Scientist: The target is annotated as a predicted transcriptional regulator, and this sequence may be just one domain of it: MSSRKIKNVDLFNDALISERRKQTILTSALLENLANIIIARALCVKESVELLRQESDKIQNQINQ
The binder is a nanobody, numbered straight along its chain, and it starts as: QVKLQESGGGLVQPGGSLRLSCASSVPLDGSIVLGWYRQAPGKQRELVAGIYPSGRTIYADSVKGRFTISRDDAKNTVFLQMNSLTTEDTAVYYCNALVIRGYSGDDYWGQGTQVTVSS

Predicted starting complex, target first:
Amino acid sequence: MSSRKIKNVDLFNDALISERRKQTILTSALLENLANIIIARALCVKESVELLRQESDKIQNQINQ
Amino acid sequence: QVKLQESGGGLVQPGGSLRLSCASSVPLDGSIVLGWYRQAPGKQRELVAGIYPSGRTIYADSVKGRFTISRDDAKNTVFLQMNSLTTEDTAVYYCNALVIRGYSGDDYWGQGTQVTVSS
Repeated sequence: MSSRKIKNVDLFNDALISERRKQTILTSALLENLANIIIARALCVKESVELLRQESDKIQNQINQ
Repeated sequence: QVKLQESGGGLVQPGGSLRLSCASSVPLDGSIVLGWYRQAPGKQRELVAGIYPSGRTIYADSVKGRFTISRDDAKNTVFLQMNSLTTEDTAVYYCNALVIRGYSGDDYWGQGTQVTVSS
């Protein structure tokens, strides 16, 4: 019983760490892509702010998906 | 499915150099974040170096200035140049590809290659 419960806690923690790593990389990659869009399209400050806010809205829409 | 195969590991003396390669079964494109990870006995797997589709790189503090990640998309290969090696660099090194799909992604891992730094 206790040995099996200890293993299950370790497996859950390993899965949580793995998912946290993946989400961290995905978030970082998103920011890199936005930076590249800003540079490639020569966006001004106003356009860059709008891009960031549109992306924030898209991410929040994932909550109900 | 993406298959990754590492090579270039081996035994090296402290202060030496090794170059790891990781061949991908699919083209490396703008949707893939590539990385090298390592795991020493009794330790958790840790990020060593990563490279974004843009070409920007990241490094663990312990390897900055000594290791260089690069990619050659024409060869479907990612590399890790490791210089000034110490015994603390002894580990199994794994190649990882995170294939981005919208706001999600799929992880693919190689089998690993052993790097041993020993006198």
Where does it sit?

Colleague: On the target's helices. The middle of the site is greasy, with Ile25, Leu26, Ala29 and Leu30, and charged residues surround it: Arg21, Lys22, Glu32, Glu55 and Lys58. The binder's Val33, Leu98 and Ile100 cover the greasy part. Tyr37, in the framework, stacks against Arg21 and hydrogen-bonds to it. No binding has been measured: the structures and the effects of every swap alike are a prediction model's output.

Scientist: The first round has two swaps. Tyr52 to Phe is in CDR2, where the tyrosine packs against the target's Ser28, Ala29 and Glu32 and hydrogen-bonds to Ser28. Ser104 to Ile is in CDR3, where the serine just grazes Leu26. What happens?

Colleague: The pair is predicted to impair binding, so the start remains the running best. The model settles on no reliable placement for either new side chain, so the contacts don't explain the loss. Phe52 gives up a hydroxyl and Ile104 adds grease, and this round can't separate them.

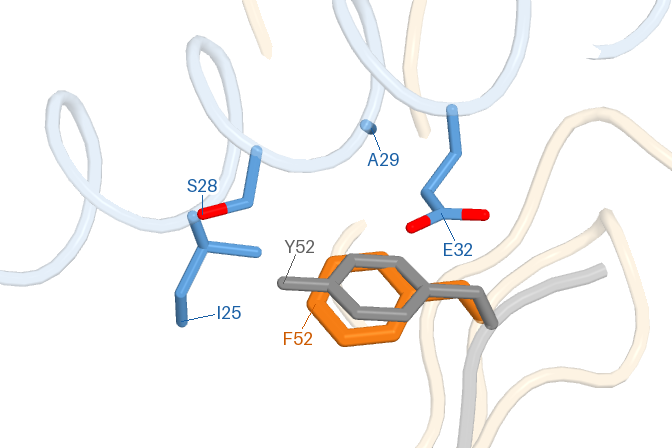
Close-up of Tyr52 to Phe, with the old side chain in gray, the new one in orange and the target's Ile25, Ser28, Ala29 and Glu32 in blue. Here and below, any dashes link polar atoms that lie close in one sampled model; the text goes by what most predictions agree on, which may be fewer bonds.

Scientist: Next, three swaps on the start: Tyr52 to Ile, Arg56 to Glu and Tyr103 to Gln. Arg56, in CDR2, forms a salt bridge with the target's Glu32. Tyr103, in CDR3, lies over Leu30, Glu55, Lys58, Ile59 and Gln62, with a hydrogen bond to Glu55.

Colleague: Together they are predicted to destabilize the complex badly, and the running best stays. Again no new contacts can be read with confidence. One likely factor is charge, since Glu56 would set a negative group near Glu32 where a positive one was. Two aromatic rings go as well, so the blame can't be divided.

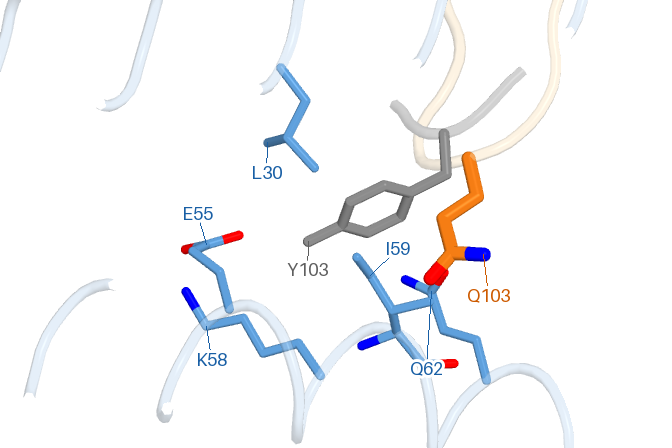
Close-up of Tyr103 to Gln, with the target's Leu30, Glu55, Lys58, Ile59 and Gln62.

Scientist: Another triple on the start: Arg56 to Gln, Asn96 to Gln and Gly105 to Glu. Asn96, in CDR3, lightly touches Arg21. Gly105, also in CDR3, hydrogen-bonds to Lys22 through its backbone.

Colleague: This comes out far behind in the prediction, and the running best doesn't change. The new side chains have no dependable placement. Gln56 is uncharged, so it can't keep the salt bridge with Glu32, which probably contributes. How much Glu105 or Gln96 adds is unknown.

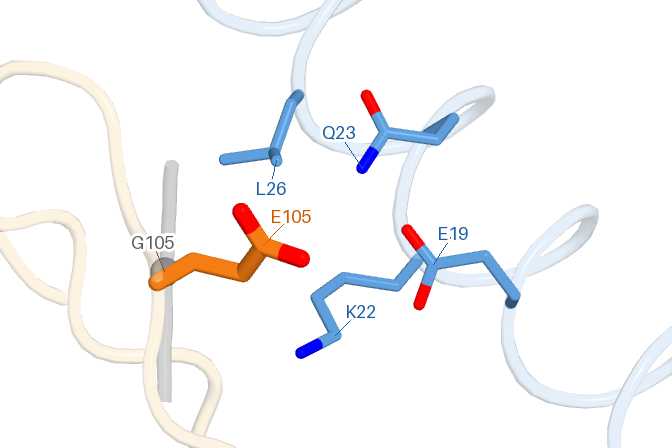
Close-up of Gly105 to Glu, the variant laid onto the earlier design's pose, with the target's Glu19, Lys22, Gln23 and Leu26.

Scientist: Then Leu28 to Ile, Ser104 to Asp and Asp107 to Glu, still on the start. Leu28, in CDR1, has no steady contact with the target. Ser104 only grazes Leu26, and Asp107, in CDR3, holds a salt bridge with Arg21.

Colleague: The trio ranks higher and becomes the running best. Asp104 now forms a salt bridge with the target's Lys22, Glu107 keeps the one with Arg21, and Ile28 still touches nothing steadily. The added charge pair with Lys22 is a plausible reason, though the three swaps were never separated.

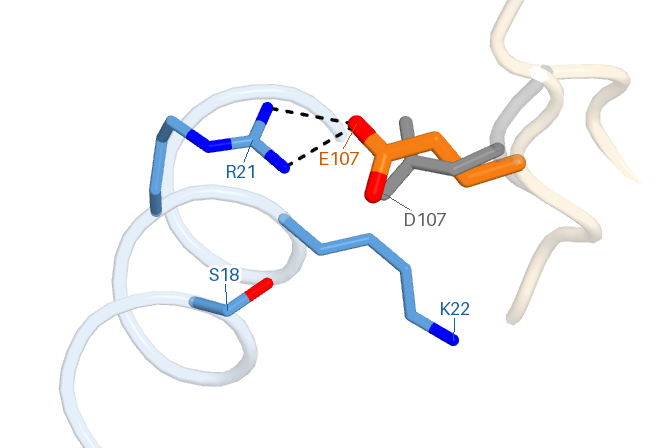
Close-up of Asp107 to Glu, with the target's Ser18, Arg21 and Lys22.

Scientist: On that design, Tyr52 to Phe returns, now with Ser31 to Asn. Ser31 is in CDR1 and makes no steady contact. Tyr52 still has its hydrogen bond to Ser28 and its packing on Ser28, Ala29 and Glu32.

Colleague: With this pair the modelled interface improves, and both swaps are carried forward. Phe52 still packs on Ser28 and Ala29, but loses the hydrogen bond and the contact with Glu32. The contacts therefore don't account for the gain. They do suggest that the ring matters more here than its hydroxyl.

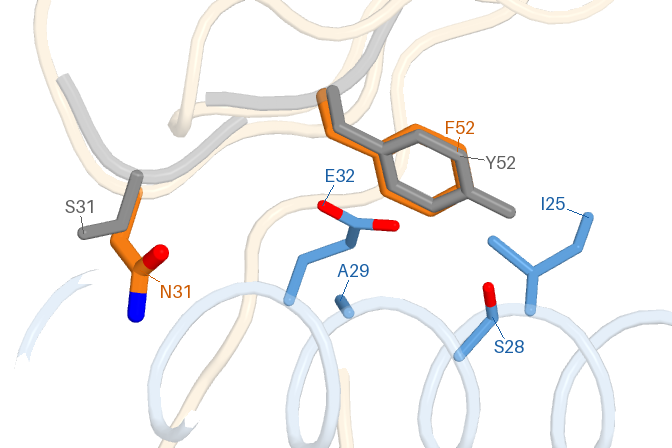
Close-up of Tyr52 to Phe, made together with Ser31 to Asn, with the target's Ile25, Ser28, Ala29 and Glu32.

Scientist: Now Ser54 to Gly and Gly105 to Pro. In the running best, Ser54, in CDR2, just grazes Glu32 and Asn36, and Gly105 keeps its backbone hydrogen bond to Lys22.

Colleague: The two swaps are predicted to destabilize the complex strongly, so they are dropped. Pro105 packs on Leu26, but the backbone hydrogen bond is gone, as are the salt bridge from Asp104 to Lys22 and Leu98's contact with Leu26. Phe52 does gain Glu32. Proline is much stiffer than glycine, so it may disturb the loop around it; Gly54's share is unclear.

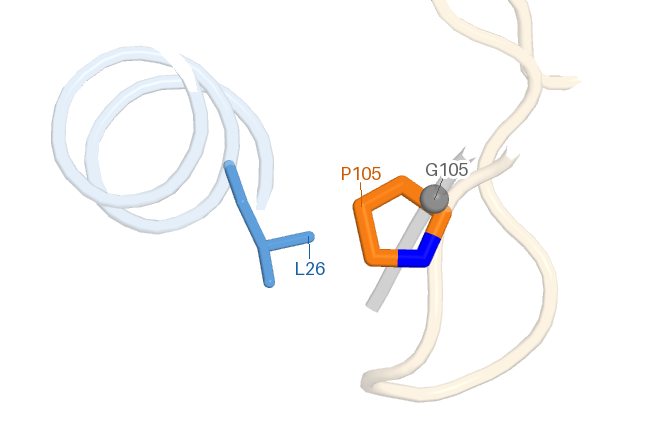
Close-up of Gly105 to Pro, with the target's Leu26.

Scientist: Next come Tyr103 to Glu and Glu107 to Trp. Tyr103 has its broad contact with Leu30, Glu55, Lys58, Ile59 and Gln62, plus the hydrogen bond to Glu55. Glu107 pairs with Arg21 and packs on Lys22.

Colleague: That ranks far lower, and the running best holds. Neither new residue is placed reliably. Charge is the likeliest problem: Glu103 would bring a negative group towards Glu55, while Trp107 has none to offer Arg21.

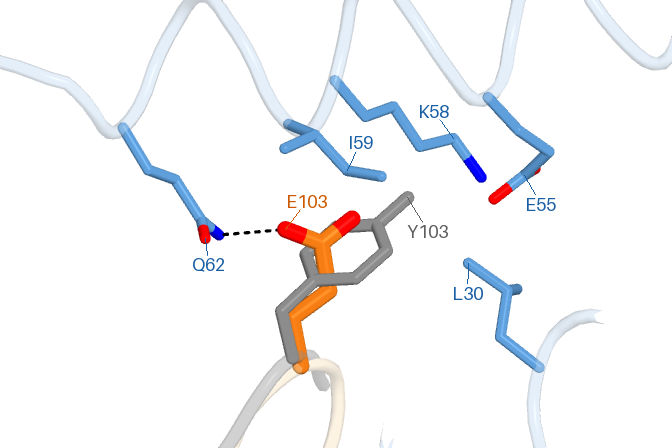
Close-up of Tyr103 to Glu, with the target's Leu30, Glu55, Lys58, Ile59 and Gln62.

Scientist: What about Asp104 to Ser with Gly105 to Ala? Asp104 has its salt bridge with Lys22, but also sits near Glu19, which carries the same charge. Gly105 offers the backbone hydrogen bond to Lys22.

Colleague: The modelled interface deteriorates, and the running best is unchanged. Ser104 only brushes Leu26, and Ala105 lightly touches Lys22 and Leu26 without the hydrogen bond. Losing both polar links to Lys22 is the probable cause, whichever swap weighs more.

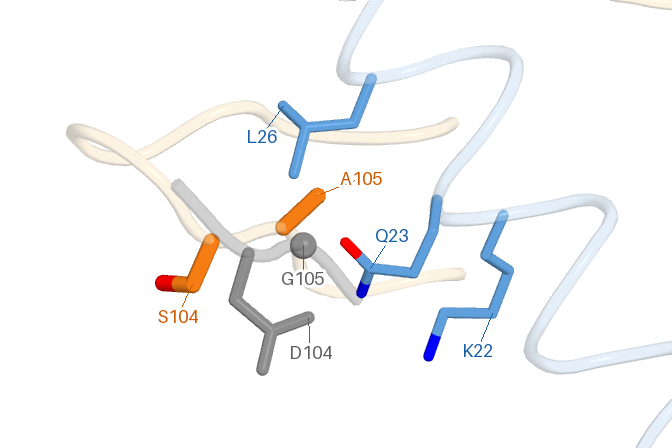
Close-up of Asp104 to Ser and Gly105 to Ala, with the target's Lys22, Gln23 and Leu26.

Scientist: Then a triple: Ser54 to Asp, Tyr103 to Ile and Asp104 to Glu. The old contacts are the light touch on Glu32 and Asn36, the wide tyrosine patch and the salt bridge with Lys22.

Colleague: It falls far behind in the prediction and isn't kept. Asp54 hydrogen-bonds to Asn36 but sits near the like-charged Glu32. Ile103 reaches only Ile59 and Gln62, and Glu104 just grazes Leu26, without its salt bridge. Phe52 trades Ser28 for Ile25. Isoleucine is smaller than tyrosine and has no polar end, which probably explains part of the loss.

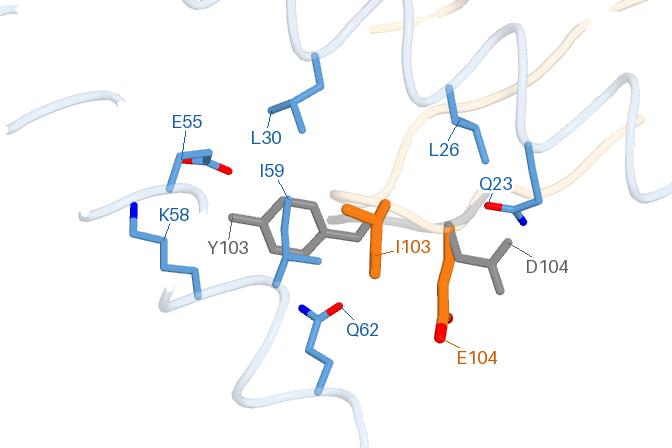
Close-up of Tyr103 to Ile and Asp104 to Glu, with the target's Gln23, Leu26, Leu30, Glu55, Lys58, Ile59 and Gln62.

Scientist: A single swap now: Ile58 to Phe, in CDR2. The isoleucine has no steady contact with the target.

Colleague: Alone, it is predicted to improve binding, and it joins the running best. Phe58 makes no steady contact either, but Phe52 now packs on Glu32 as well as Ser28 and Ala29. The larger ring may help indirectly, by supporting CDR2, though the contacts don't prove that.

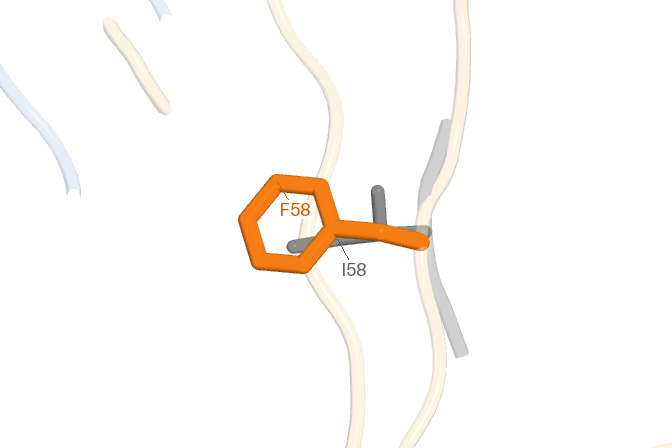
Close-up of Ile58 to Phe, with no target residue close enough to be drawn.

Scientist: Next, Phe52 to Leu and Leu98 to Val. Phe52 packs on Ser28, Ala29 and Glu32; Leu98, in CDR3, packs on Lys22, Ile25 and Leu26.

Colleague: Both are trimmed, and the pair is predicted to destabilize the complex by a wide margin. The running best stays. Leu52 loses Ser28, Val98 loses Lys22, and Glu107 no longer packs on Lys22. Smaller side chains probably fill the greasy surface less well, but the two effects can't be told apart.

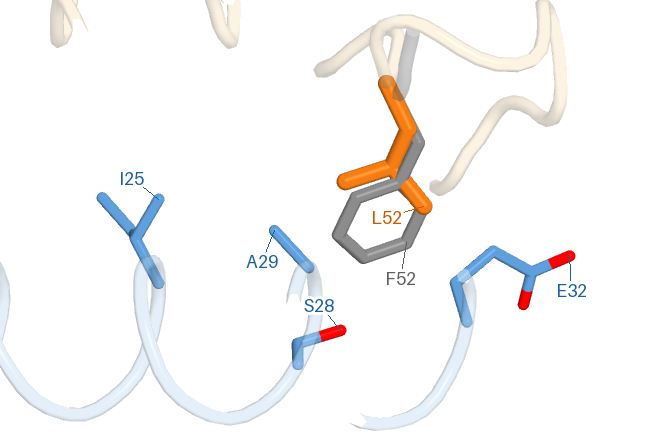
Close-up of Phe52 to Leu, with the target's Ile25, Ser28, Ala29 and Glu32.

Scientist: And Gly30 to Ser, by itself? It is in CDR1, with no steady contact.

Colleague: It ranks level with the running best, which stays as it is. Ser30 makes no steady contact either, and a small change away from the target would be expected to matter little.

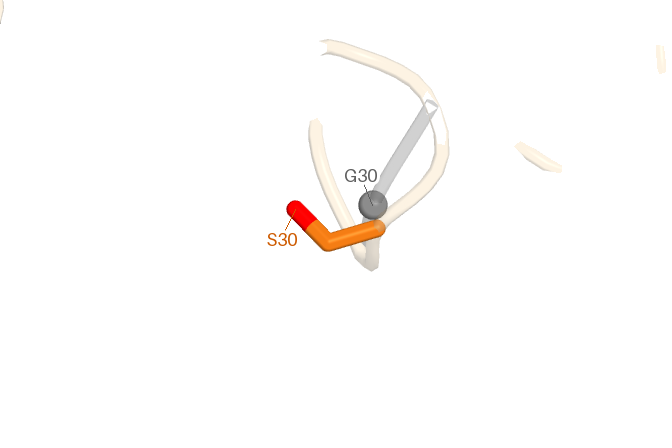
Close-up of Gly30 to Ser, with no target residue close enough to be drawn.

Scientist: Gly105 to Ile, also alone. The glycine's contact is its backbone hydrogen bond to Lys22.

Colleague: This one ranks lower, so glycine is kept. Ile105 packs on Lys22 and Leu26, yet the backbone hydrogen bond disappears, Asp104 loses its salt bridge with Lys22, and Leu98 loses Leu26. The bulky side chain probably crowds out its neighbours' contacts. With no other swap present, the loss belongs to position 105.

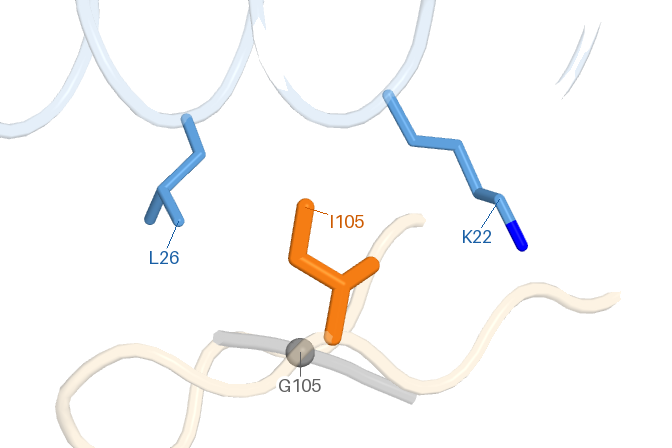
Close-up of Gly105 to Ile, with the target's Lys22 and Leu26.

Scientist: Now Phe52 to Tyr and Glu107 to Asp, which restores the starting residue at both positions. Phe52 packs on Ser28, Ala29 and Glu32, and Glu107 pairs with Arg21 and packs on Lys22.

Colleague: There is no real difference in the prediction, and the running best stays. Tyr52 regains the hydrogen bond to Ser28 and keeps the packing, Asp107 keeps both of its contacts, and Phe58 now reaches Ile25. Each swap preserves the basic chemistry, ring for ring and acid for acid, which probably explains the tie.

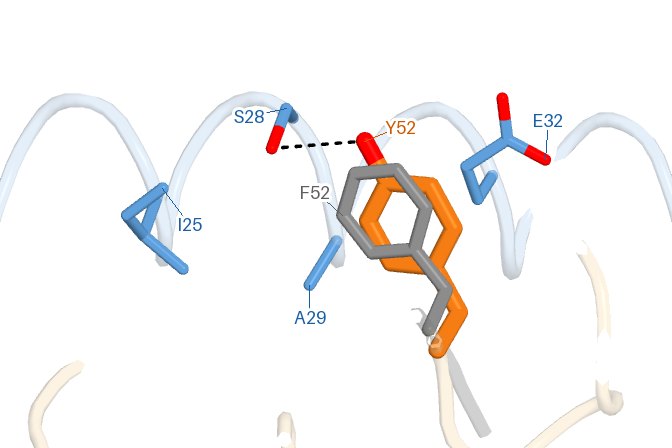
Close-up of Phe52 to Tyr, with the target's Ile25, Ser28, Ala29 and Glu32.

Scientist: Asp104 to Gln with Gly105 to Asp moves the negative charge one place along. Before, Asp104 has the salt bridge with Lys22 and Gly105 the backbone hydrogen bond to it.

Colleague: The shift is predicted to impair binding severely, so it is not adopted. Asp105 does form a salt bridge with Lys22 and packs on Leu26, and Ser54 hydrogen-bonds to Glu32. Gln104, however, has no steady contact, and the backbone hydrogen bond is lost. It seems that a charge at 105 doesn't make up for losing the original arrangement.

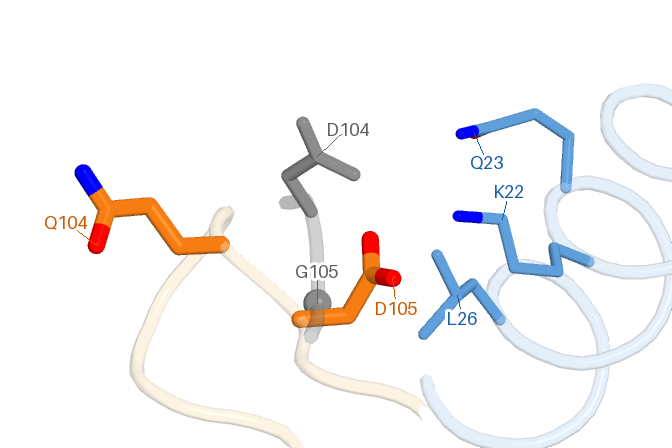
Close-up of Gly105 to Asp and Asp104 to Gln, with the target's Lys22, Gln23 and Leu26.

Scientist: And Tyr103 to Asn with Asp104 to Phe? That touches the wide tyrosine patch and the salt bridge with Lys22 again.

Colleague: The pair comes out behind, and the running best is retained. Asn103 keeps Ile59 and Gln62, with a hydrogen bond to Gln62, but loses Leu30, Glu55 and Lys58. Phe104 only grazes Leu26 and Gln62. Asparagine is probably too small to cover what tyrosine covers, and phenylalanine has no charge for Lys22.

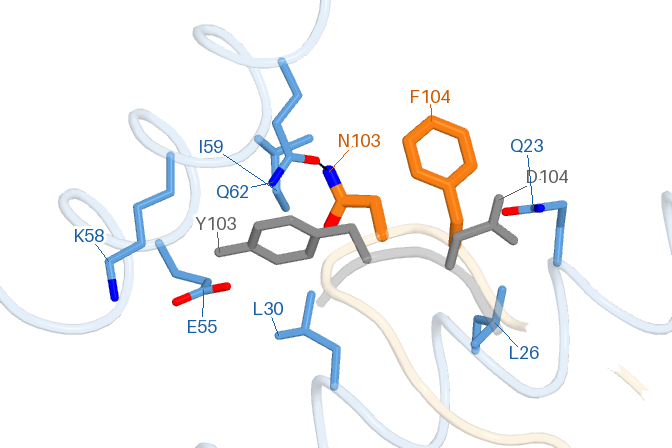
Close-up of Tyr103 to Asn and Asp104 to Phe, with the target's Gln23, Leu26, Leu30, Glu55, Lys58, Ile59 and Gln62.

Scientist: So which design stands at the end?

Colleague: The one carrying Ile28, Asn31, Phe52, Phe58, Asp104 and Glu107. It ranks far higher than the start, though its modelled interface is only moderately confident. Its sequence is: QVKLQESGGGLVQPGGSLRLSCASSVPIDGNIVLGWYRQAPGKQRELVAGIFPSGRTFYADSVKGRFTISRDDAKNTVFLQMNSLTTEDTAVYYCNALVIRGYDGDEYWGQGTQVTVSS

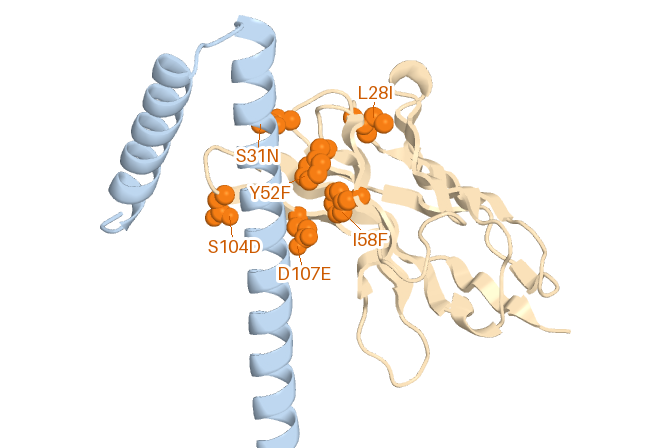
The whole final complex, with the target in pale blue, the binder in pale orange and the side chains that differ from the start as orange spheres.

Scientist: What does this target want from a binder, then?

Colleague: The predictions favor a greasy centre with well-placed charges around it. At 103 they favor tyrosine, broad and aromatic with a polar end; Gln, Glu, Ile and Asn all appear in losing rounds, though never alone. At 52 they favor an aromatic ring, Phe or Tyr, over Ile or Leu. Leucine at 98 suits the patch around Ile25 and Leu26, and its one trim, to valine, lost in company.

For charge, position 107 wants an acid for Arg21, and Asp and Glu look interchangeable. Asp104 suits Lys22, and every round that replaces it loses, always with a partner swap. Arg56 answers Glu32; losing its positive charge goes with large predicted losses, again in mixed rounds.

Keep glycine at 105. Isoleucine alone ranks lower there, and Ala, Pro, Asp and Glu all sit in losing rounds, even when the new side chain finds contacts of its own. Avoid adding acids near Glu32 or Glu55. Finally, look beyond direct contacts: Phe58 helps in the prediction without steadily touching the target, while Ser30 changes nothing.